# Designing a minibinder against YtxJ

The starting design is an 86-residue helical minibinder that rests its second and fourth helices against YtxJ, a bacillithiol system redox-active protein from Bacillaceae.

Target sequence: MSLVKLNEVEEFDNALSNEEKVLIFKNSVTCSISEAAFKELEAFTTDHPESRFFYLNVQDARPLSDYIAETFDVKHESPQALIIRRNNVVWHDSHWRVTSQMLDQKWEEA

Starting design: NILKKFEKILEKAKNAKELTKNLEKFIEKELEKDPKKAKELFKAMKEFKKKFKSLAKKAGKFTENDILDVYDFMDAYIDYLEELIQ

Modelled complex:
Amino acid sequence: MSLVKLNEVEEFDNALSNEEKVLIFKNSVTCSISEAAFKELEAFTTDHPESRFFYLNVQDARPLSDYIAETFDVKHESPQALIIRRNNVVWHDSHWRVTSQMLDQKWEEA
Amino acid sequence: NILKKFEKILEKAKNAKELTKNLEKFIEKELEKDPKKAKELFKAMKEFKKKFKSLAKKAGKFTENDILDVYDFMDAYIDYLEELIQ
Repeated sequence: MSLVKLNEVEEFDNALSNEEKVLIFKNSVTCSISEAAFKELEAFTTDHPESRFFYLNVQDARPLSDYIAETFDVKHESPQALIIRRNNVVWHDSHWRVTSQMLDQKWEEA
Repeated sequence: NILKKFEKILEKAKNAKELTKNLEKFIEKELEKDPKKAKELFKAMKEFKKKFKSLAKKAGKFTENDILDVYDFMDAYIDYLEELIQ
């Protein structure tokens, strides 16, 4: 259960409360660029079975997606990965740049 | 020229999913033929983005969420094409 889908703001706030650092991925179900990035995320999570990571589908959870952008003052994009520690975004990136290698590096550094 | 192709794809698409799929298919096919087309595709997509809301409303088949989804798609491809130009 390494990759957990979030739908509601409360679920996301609970994740932030329960984890020292949180990775959240904004996925789009209507975009091949997002599909490719999600496969990279899956590969990354497979290599970290002891950790929990989170995602949302923008089409299913646009209010949550907007909440994240507004709360952390990070421009909404999809696909987009954010790493949050102590309620601060320590890294984010989007689109083609979200690779398993980059996720691994940034998660370790966080 | 490429812009007109994007506009025709919008006109023919039944919904946002078909629009983004067919735009993607066209872009990838053009890059396969000639990777240096990335610059023309980039410029055309930026122009298409400027016109998109007006064209989508005129077409009358897209919800506000559909429009937002297509903007996310266009931004992702603009970013990708810009990377390829380098």

From binder helix 2, Thr20 hydrogen-bonds to the backbone of target Thr30, and Glu24 to target Ser32. At one end of helix 4, Leu68 and Asp69 meet target Arg62, with Asp69 also reaching Gln59, while binder Asp72 hydrogen-bonds to target His76 and Ser78. Further along, binder Ala76, Tyr77, Asp79 and Tyr80 cover a patch formed by target Ile33, His95, Trp96 and Arg97.

All structures and changes in binding described here are computed predictions, not measurements. Every replacement is in the binder, and each design is built on and compared with the baseline, the best design up to that point.

## 1. Tyr77Trp

What Tyr77Trp is predicted to do to binding is strengthen it. Both rings lie against target Ile33 from helix 4, and with tryptophan present, binder Tyr80 reaches Ile33 too. The larger indole probably helps enclose this branched, nonpolar side chain. Trp77 joins the baseline.

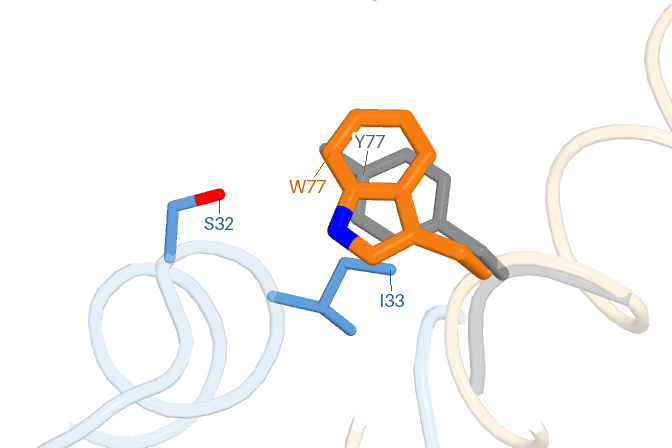
Tyr77Trp beside target Ser32 and Ile33, with the old side chain in gray, the new one in orange and target residues in blue. Only one of the repeated predictions is pictured each time, with dashes for its possible hydrogen bonds; the text counts only contacts that most of the models share.

## 2. Glu83Tyr

Predicted affinity following Glu83Tyr turns out higher. Near the end of helix 4, glutamate already touches target Trp96, but an aromatic ring plausibly makes a better partner for the indole than a charged side chain does. Binder Asp79 also gains a hydrogen bond to Trp96, and binder Glu24 comes against target Cys31. Tyr83 is carried forward.

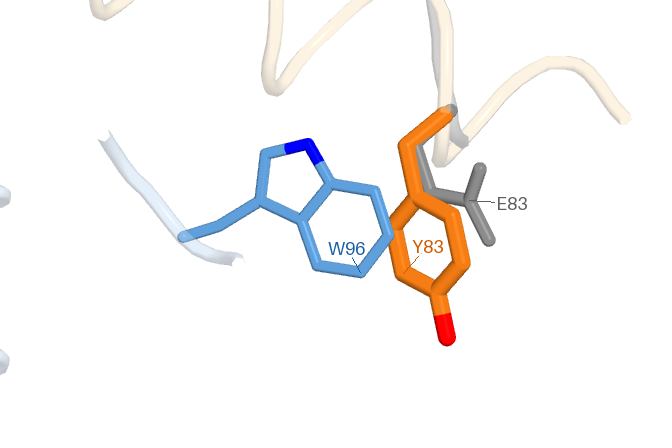
Glu83Tyr next to target Trp96.

## 3. Tyr71Glu

With Tyr71Glu, the modelled interface is likely on a par with the baseline's. Although position 71 lies on helix 4, neither residue makes a lasting contact with the target, which may be why such a change in chemistry matters so little. Tyr71 stays.

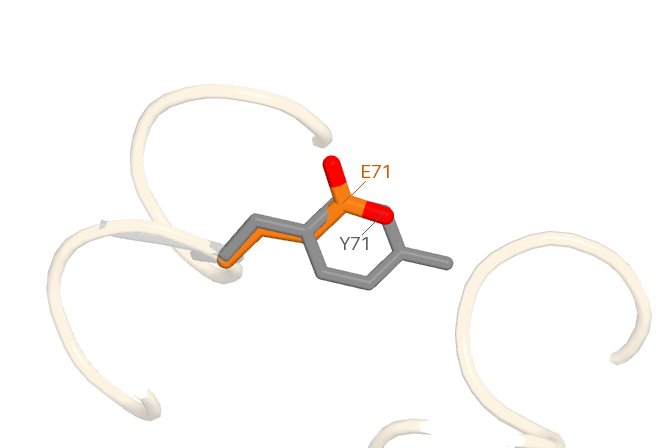
Tyr71Glu, with no target residue near enough to be drawn.

## 4. Glu28Thr

Glu28Thr is expected to leave binding about as it is. On helix 2, the glutamate only grazes target Ser32, and the shorter threonine has no consistent partner. There seems to be little contact to lose, and none is gained. The baseline is unchanged.

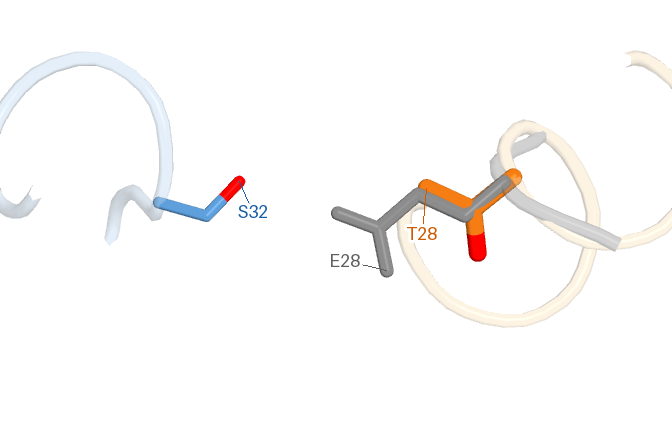
Glu28Thr near target Ser32.

## 5. Lys21Arg/Glu24Asp/Glu28Leu

Computed affinity after Lys21Arg/Glu24Asp/Glu28Leu comes out higher. All three sit on helix 2. Arg21 lies against target Thr30, where lysine had no stable contact. Asp24 retains glutamate's packing on target Cys31 and Ser32 and its hydrogen bonds to Ser32, including the backbone. Leu28 turns a glancing touch of Ser32 into packing.

Elsewhere, binder Lys17 picks up target Val29 and binder Asp72 packs against target Ser78. Binder Thr20 shifts its hydrogen bond from the backbone of Thr30 to the side chain, while binder Asp69 loses its bond to target Gln59. A closer fit of helix 2 may explain the gain, though no single replacement can be credited. All three enter the baseline.

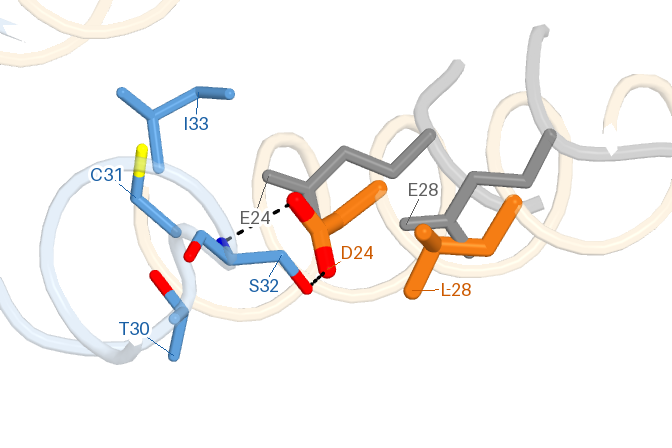
Glu24Asp and Glu28Leu with target Thr30, Cys31, Ser32 and Ile33.

## 6. Lys17Asp

The predicted interface with Lys17Asp is probably as good as the baseline's. Lysine extends from helix 2 across target Val29 and Thr30, whereas the short aspartate only brushes Thr30. This packing appears to contribute little by itself. Lys17 remains.

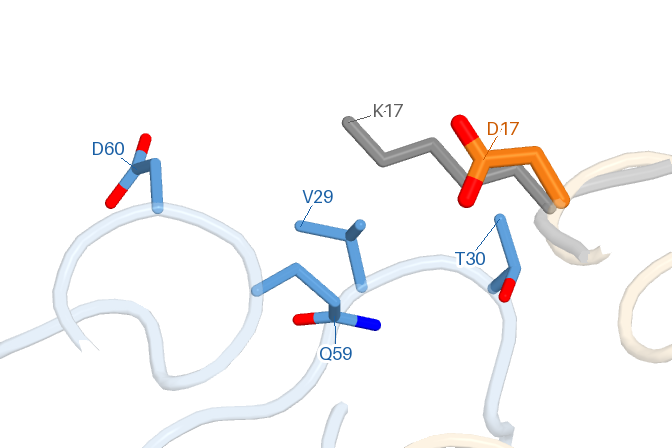
Lys17Asp with target Val29, Thr30, Gln59 and Asp60.

## 7. Tyr80Phe

Tyr80Phe has essentially no effect on predicted binding. Phenylalanine contacts target Ile33 and Trp96 just as tyrosine does, suggesting that the hydroxyl is dispensable at this spot on helix 4. The baseline keeps Tyr80.

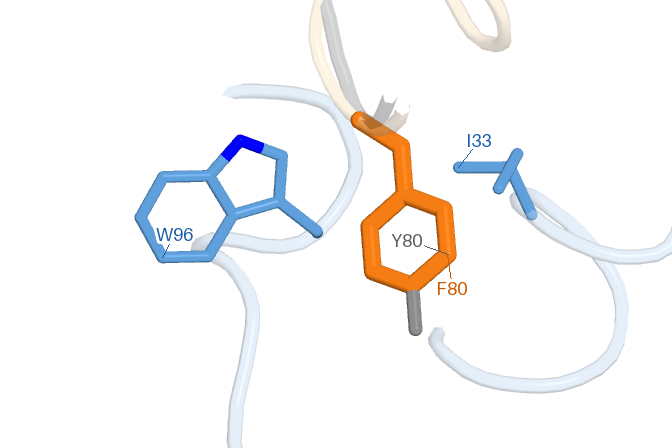
Tyr80Phe with target Ile33 and Trp96.

## 8. Lys17Asp/Leu68Ala/Phe73Glu

Modelled affinity following Lys17Asp/Leu68Ala/Phe73Glu turns out lower. Asp17 keeps target Thr30 but loses Val29, and Ala68 scarcely reaches target Arg62. Glu73 on helix 4 still touches target Cys31, putting a carboxylate where a nonpolar ring was. Binder Asp24 and Leu28 lose their packing on Cys31 and Ser32 respectively, and binder Asp79 loses its hydrogen bond to target Trp96.

Since Lys17Asp alone is neutral, suspicion falls on the other two, perhaps on the cost of shielding a charge from water beside Cys31. None is kept.

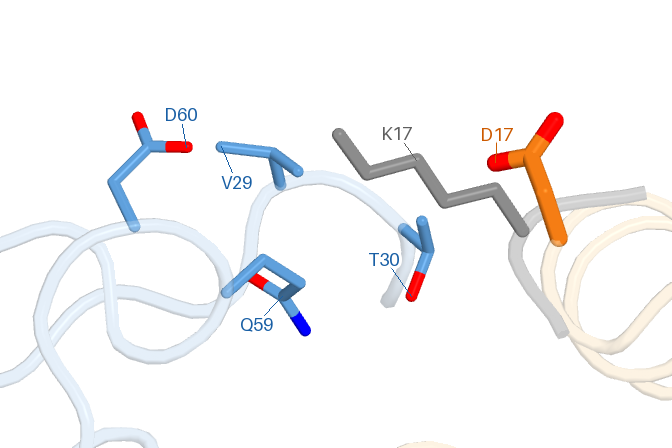
Lys17Asp, one of this design's replacements, near target Val29, Thr30, Gln59 and Asp60.

## 9. Lys17Arg

Against the target, Lys17Arg is predicted to do about as well as the baseline. Arginine holds on to target Val29, gives up Thr30 and forms a salt bridge with Asp60. Ion pairs at an interface edge compete with water, which could explain the lack of benefit. Lys17 stays.

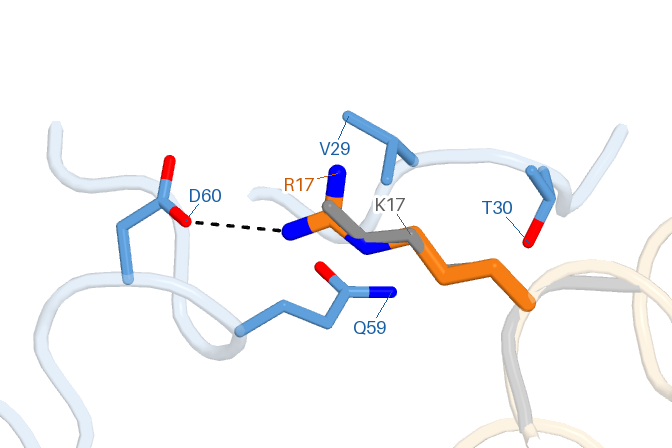
Lys17Arg with target Val29, Thr30, Gln59 and Asp60.

## 10. Arg21Gly/Phe73Lys/Tyr80Arg

What Arg21Gly/Phe73Lys/Tyr80Arg does to predicted binding is weaken it greatly. Gly21 all but loses target Thr30. Lys73 stays against target Cys31 and adds hydrogen bonds to Thr30 and the Val29 backbone, while Arg80 still lies on target Ile33 and Trp96. Binder Asn65 gains bonds to target Arg62 and the Gln59 backbone, but binder Lys17, Asp24 and Leu28 each lose packing.

The added hydrogen bonds evidently do not compensate. Likely costs are two charges in place of aromatic rings and a glycine that can destabilize helix 2. The baseline stands.

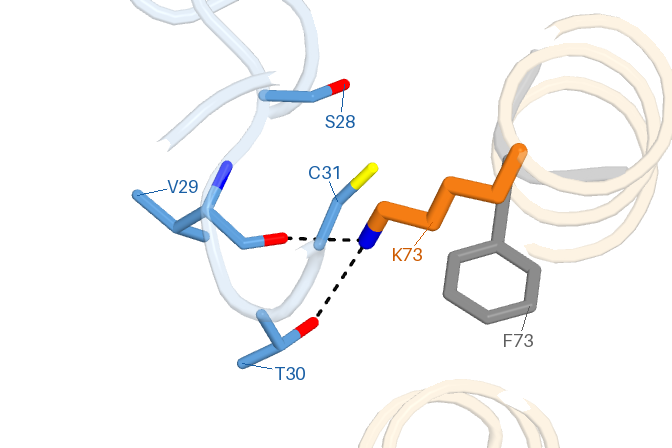
Phe73Lys with target Ser28, Val29, Thr30 and Cys31.

## 11. Arg21Pro/Ala76Arg/Trp77Phe

Predicted affinity after Arg21Pro/Ala76Arg/Trp77Phe is far lower. Pro21 hardly meets target Thr30, and proline tends to disrupt helices. Phe77 keeps the contact with target Ile33. Where binder Ala76 touched Ile33 and His95, arginine also reaches target Cys31, Ser78 and Pro79 and hydrogen-bonds to target Ser28 and Ser78.

Meanwhile, binder Lys17, Asp24 and Leu28 again lose packing. The arginine may crowd a tight space, the proline may distort helix 2, or both. These replacements are dropped.

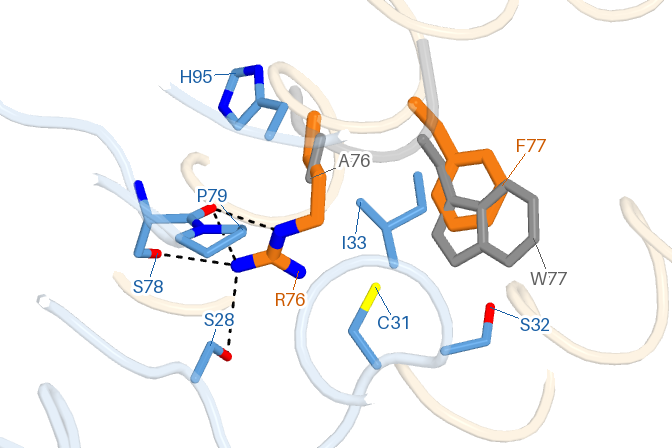
Ala76Arg and Trp77Phe among target Ser28, Cys31, Ser32, Ile33, Ser78, Pro79 and His95.

## 12. Tyr80Trp

Tyr80Trp gives a computed interface that likely matches the baseline's. The indole meets the same target residues, Ile33 and Trp96. All three aromatic rings tried here seem to serve about equally, so extra size brings no apparent advantage. Tyr80 is retained.

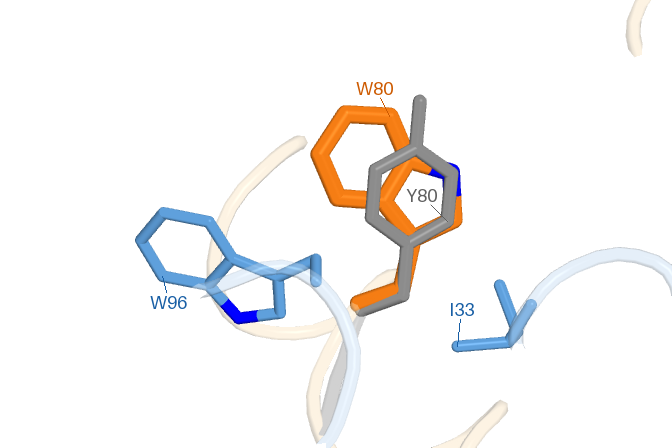
Tyr80Trp beside target Ile33 and Trp96.

## 13. Asp69Asn

Asp69Asn leaves predicted binding roughly where it was. The amide still rests on target Gln59 and exchanges the salt bridge with Arg62 for a hydrogen bond. Binder Asn65 gains bonds to Arg62 and the Gln59 backbone, while binder Asp79 loses its bond to target Trp96. Neutral polar contacts seem able to stand in for the charge. Asp69 stays.

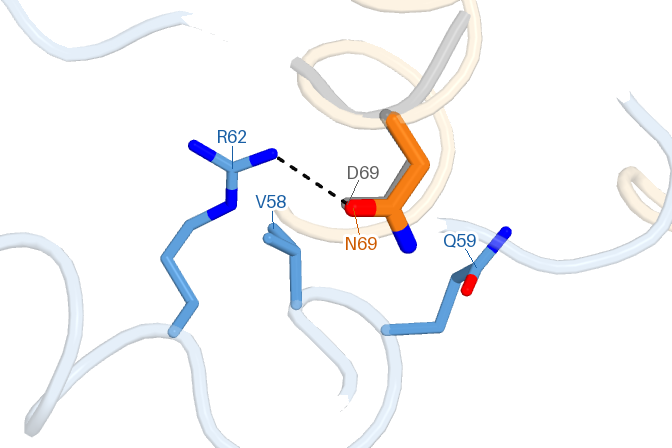
Asp69Asn with target Val58, Gln59 and Arg62.

## 14. Arg21Tyr/Leu68Ala/Asp79Asn

Expected affinity following Arg21Tyr/Leu68Ala/Asp79Asn turns out about the same. Tyr21 preserves the packing on target Thr30, and Ala68 here maintains contact with target Arg62. Asn79 still lies against target His95 but gives up aspartate's hydrogen bonds to His95 and Trp96 and its salt bridge with Arg97. Binder Ala76 also loses His95.

The contacts do not explain why these losses cost so little, and opposing effects could be cancelling. The tolerance of Ala68 points toward Phe73Glu as the main problem in design 8. Nothing is carried forward.

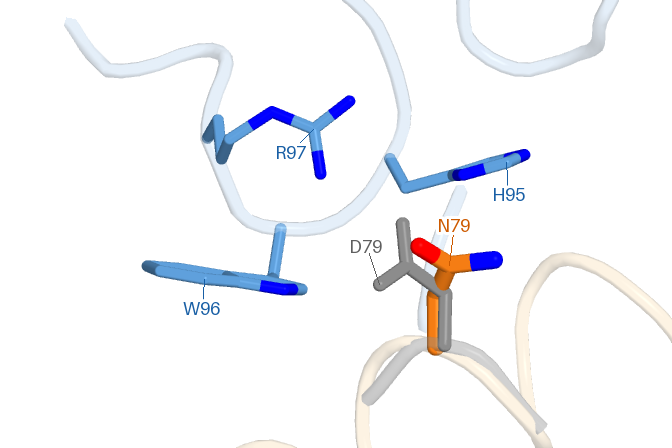
Asp79Asn with target His95, Trp96 and Arg97.

## 15. Arg21Thr/Ala76Ser/Asp79Gly

The modelled interface with Arg21Thr/Ala76Ser/Asp79Gly is much worse than the baseline's. Thr21 only skims target Thr30, and Ser76 keeps target Ile33 but not His95. Gly79 loses all of aspartate's polar bonds and its packing on His95, retaining a faint touch of Trp96. Binder Lys17 and Asp72 also lose packing on target Val29 and Ser78 respectively.

Thinner contact on both helices is a plausible cause, and all three new residues are poorer helix formers than those they replace. The baseline holds.

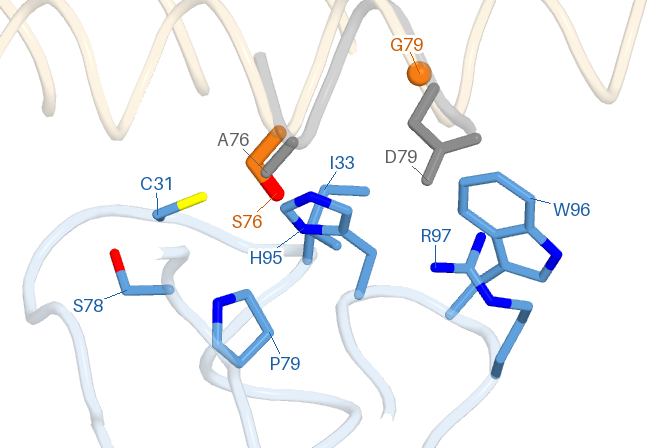
Ala76Ser and Asp79Gly with target Cys31, Ile33, Ser78, Pro79, His95, Trp96 and Arg97.

## 16. Lys17Ala/Ala76Val/Asp79Ser

Lys17Ala/Ala76Val/Asp79Ser is predicted to weaken binding sharply. Ala17 makes only slight contact with target Thr30. Val76 meets target Ile33 and His95 as alanine did, while Ser79 lies against Trp96 without aspartate's links to His95 and Arg97 or its hydrogen bond to Trp96. Binder Leu28 loses target Ser32, and binder Asp72 no longer packs on target Ser78.

Position 17 tolerates other replacements, so the likelier causes are a branched valine in a confined spot and the loss of His95 contact at position 79. None is adopted.

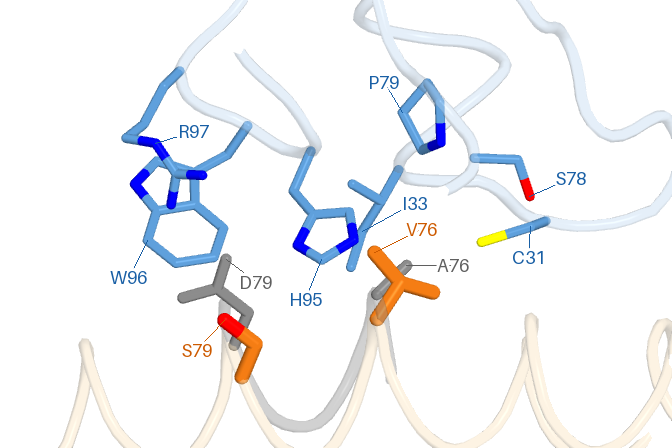
Ala76Val and Asp79Ser with target Cys31, Ile33, Ser78, Pro79, His95, Trp96 and Arg97.

## The resulting design

The best overall is design 5, which carries Lys21Arg/Glu24Asp/Glu28Leu/Tyr77Trp/Glu83Tyr. It is predicted to bind far better than the starting design, and its interface is modelled with confidence.

Final sequence: NILKKFEKILEKAKNAKELTRNLDKFILKELEKDPKKAKELFKAMKEFKKKFKSLAKKAGKFTENDILDVYDFMDAWIDYLEYLIQ

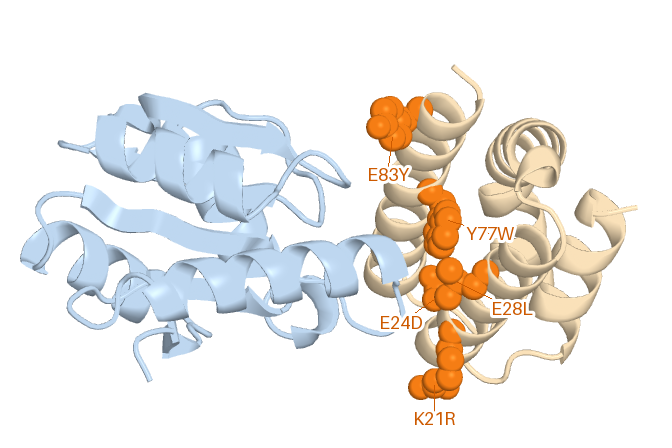
The final complex, with the target in pale blue, the binder in pale orange and side chains that differ from the start as orange spheres.

## What YtxJ wants from a binder

The predictions favor aromatic cover for target Ile33 and Trp96. Binder Trp77 and Tyr83 each help as single replacements, and position 80 accepts tyrosine, phenylalanine or tryptophan. They also appear to favor Phe73 against target Cys31 and a small Ala76 against Ile33 and His95. Every design replacing either fares worse, although always with other replacements present.

On helix 2, the favored set is Arg21, Asp24 and Leu28, which together with Thr20 packs and hydrogen-bonds along target Thr30 to Ser32. Position 21 seems to need enough side chain to rest on Thr30, as arginine and tyrosine do.

Binder Asp69, Asp72 and Asp79 supply polar contacts to target Arg62, His76, His95, Trp96 and Arg97. Asparagine is tolerated at 69 and, in one combination, at 79, while Asp72 is untested. Positions 17 and 71 show little preference among the single replacements tried.

The combined designs suggest avoiding charges in place of the rings at 73 and 80, larger or polar residues at 76, glycine, proline or threonine at 21, and glycine or serine at 79. Extra hydrogen bonds or a new salt bridge do not by themselves ensure better predicted binding.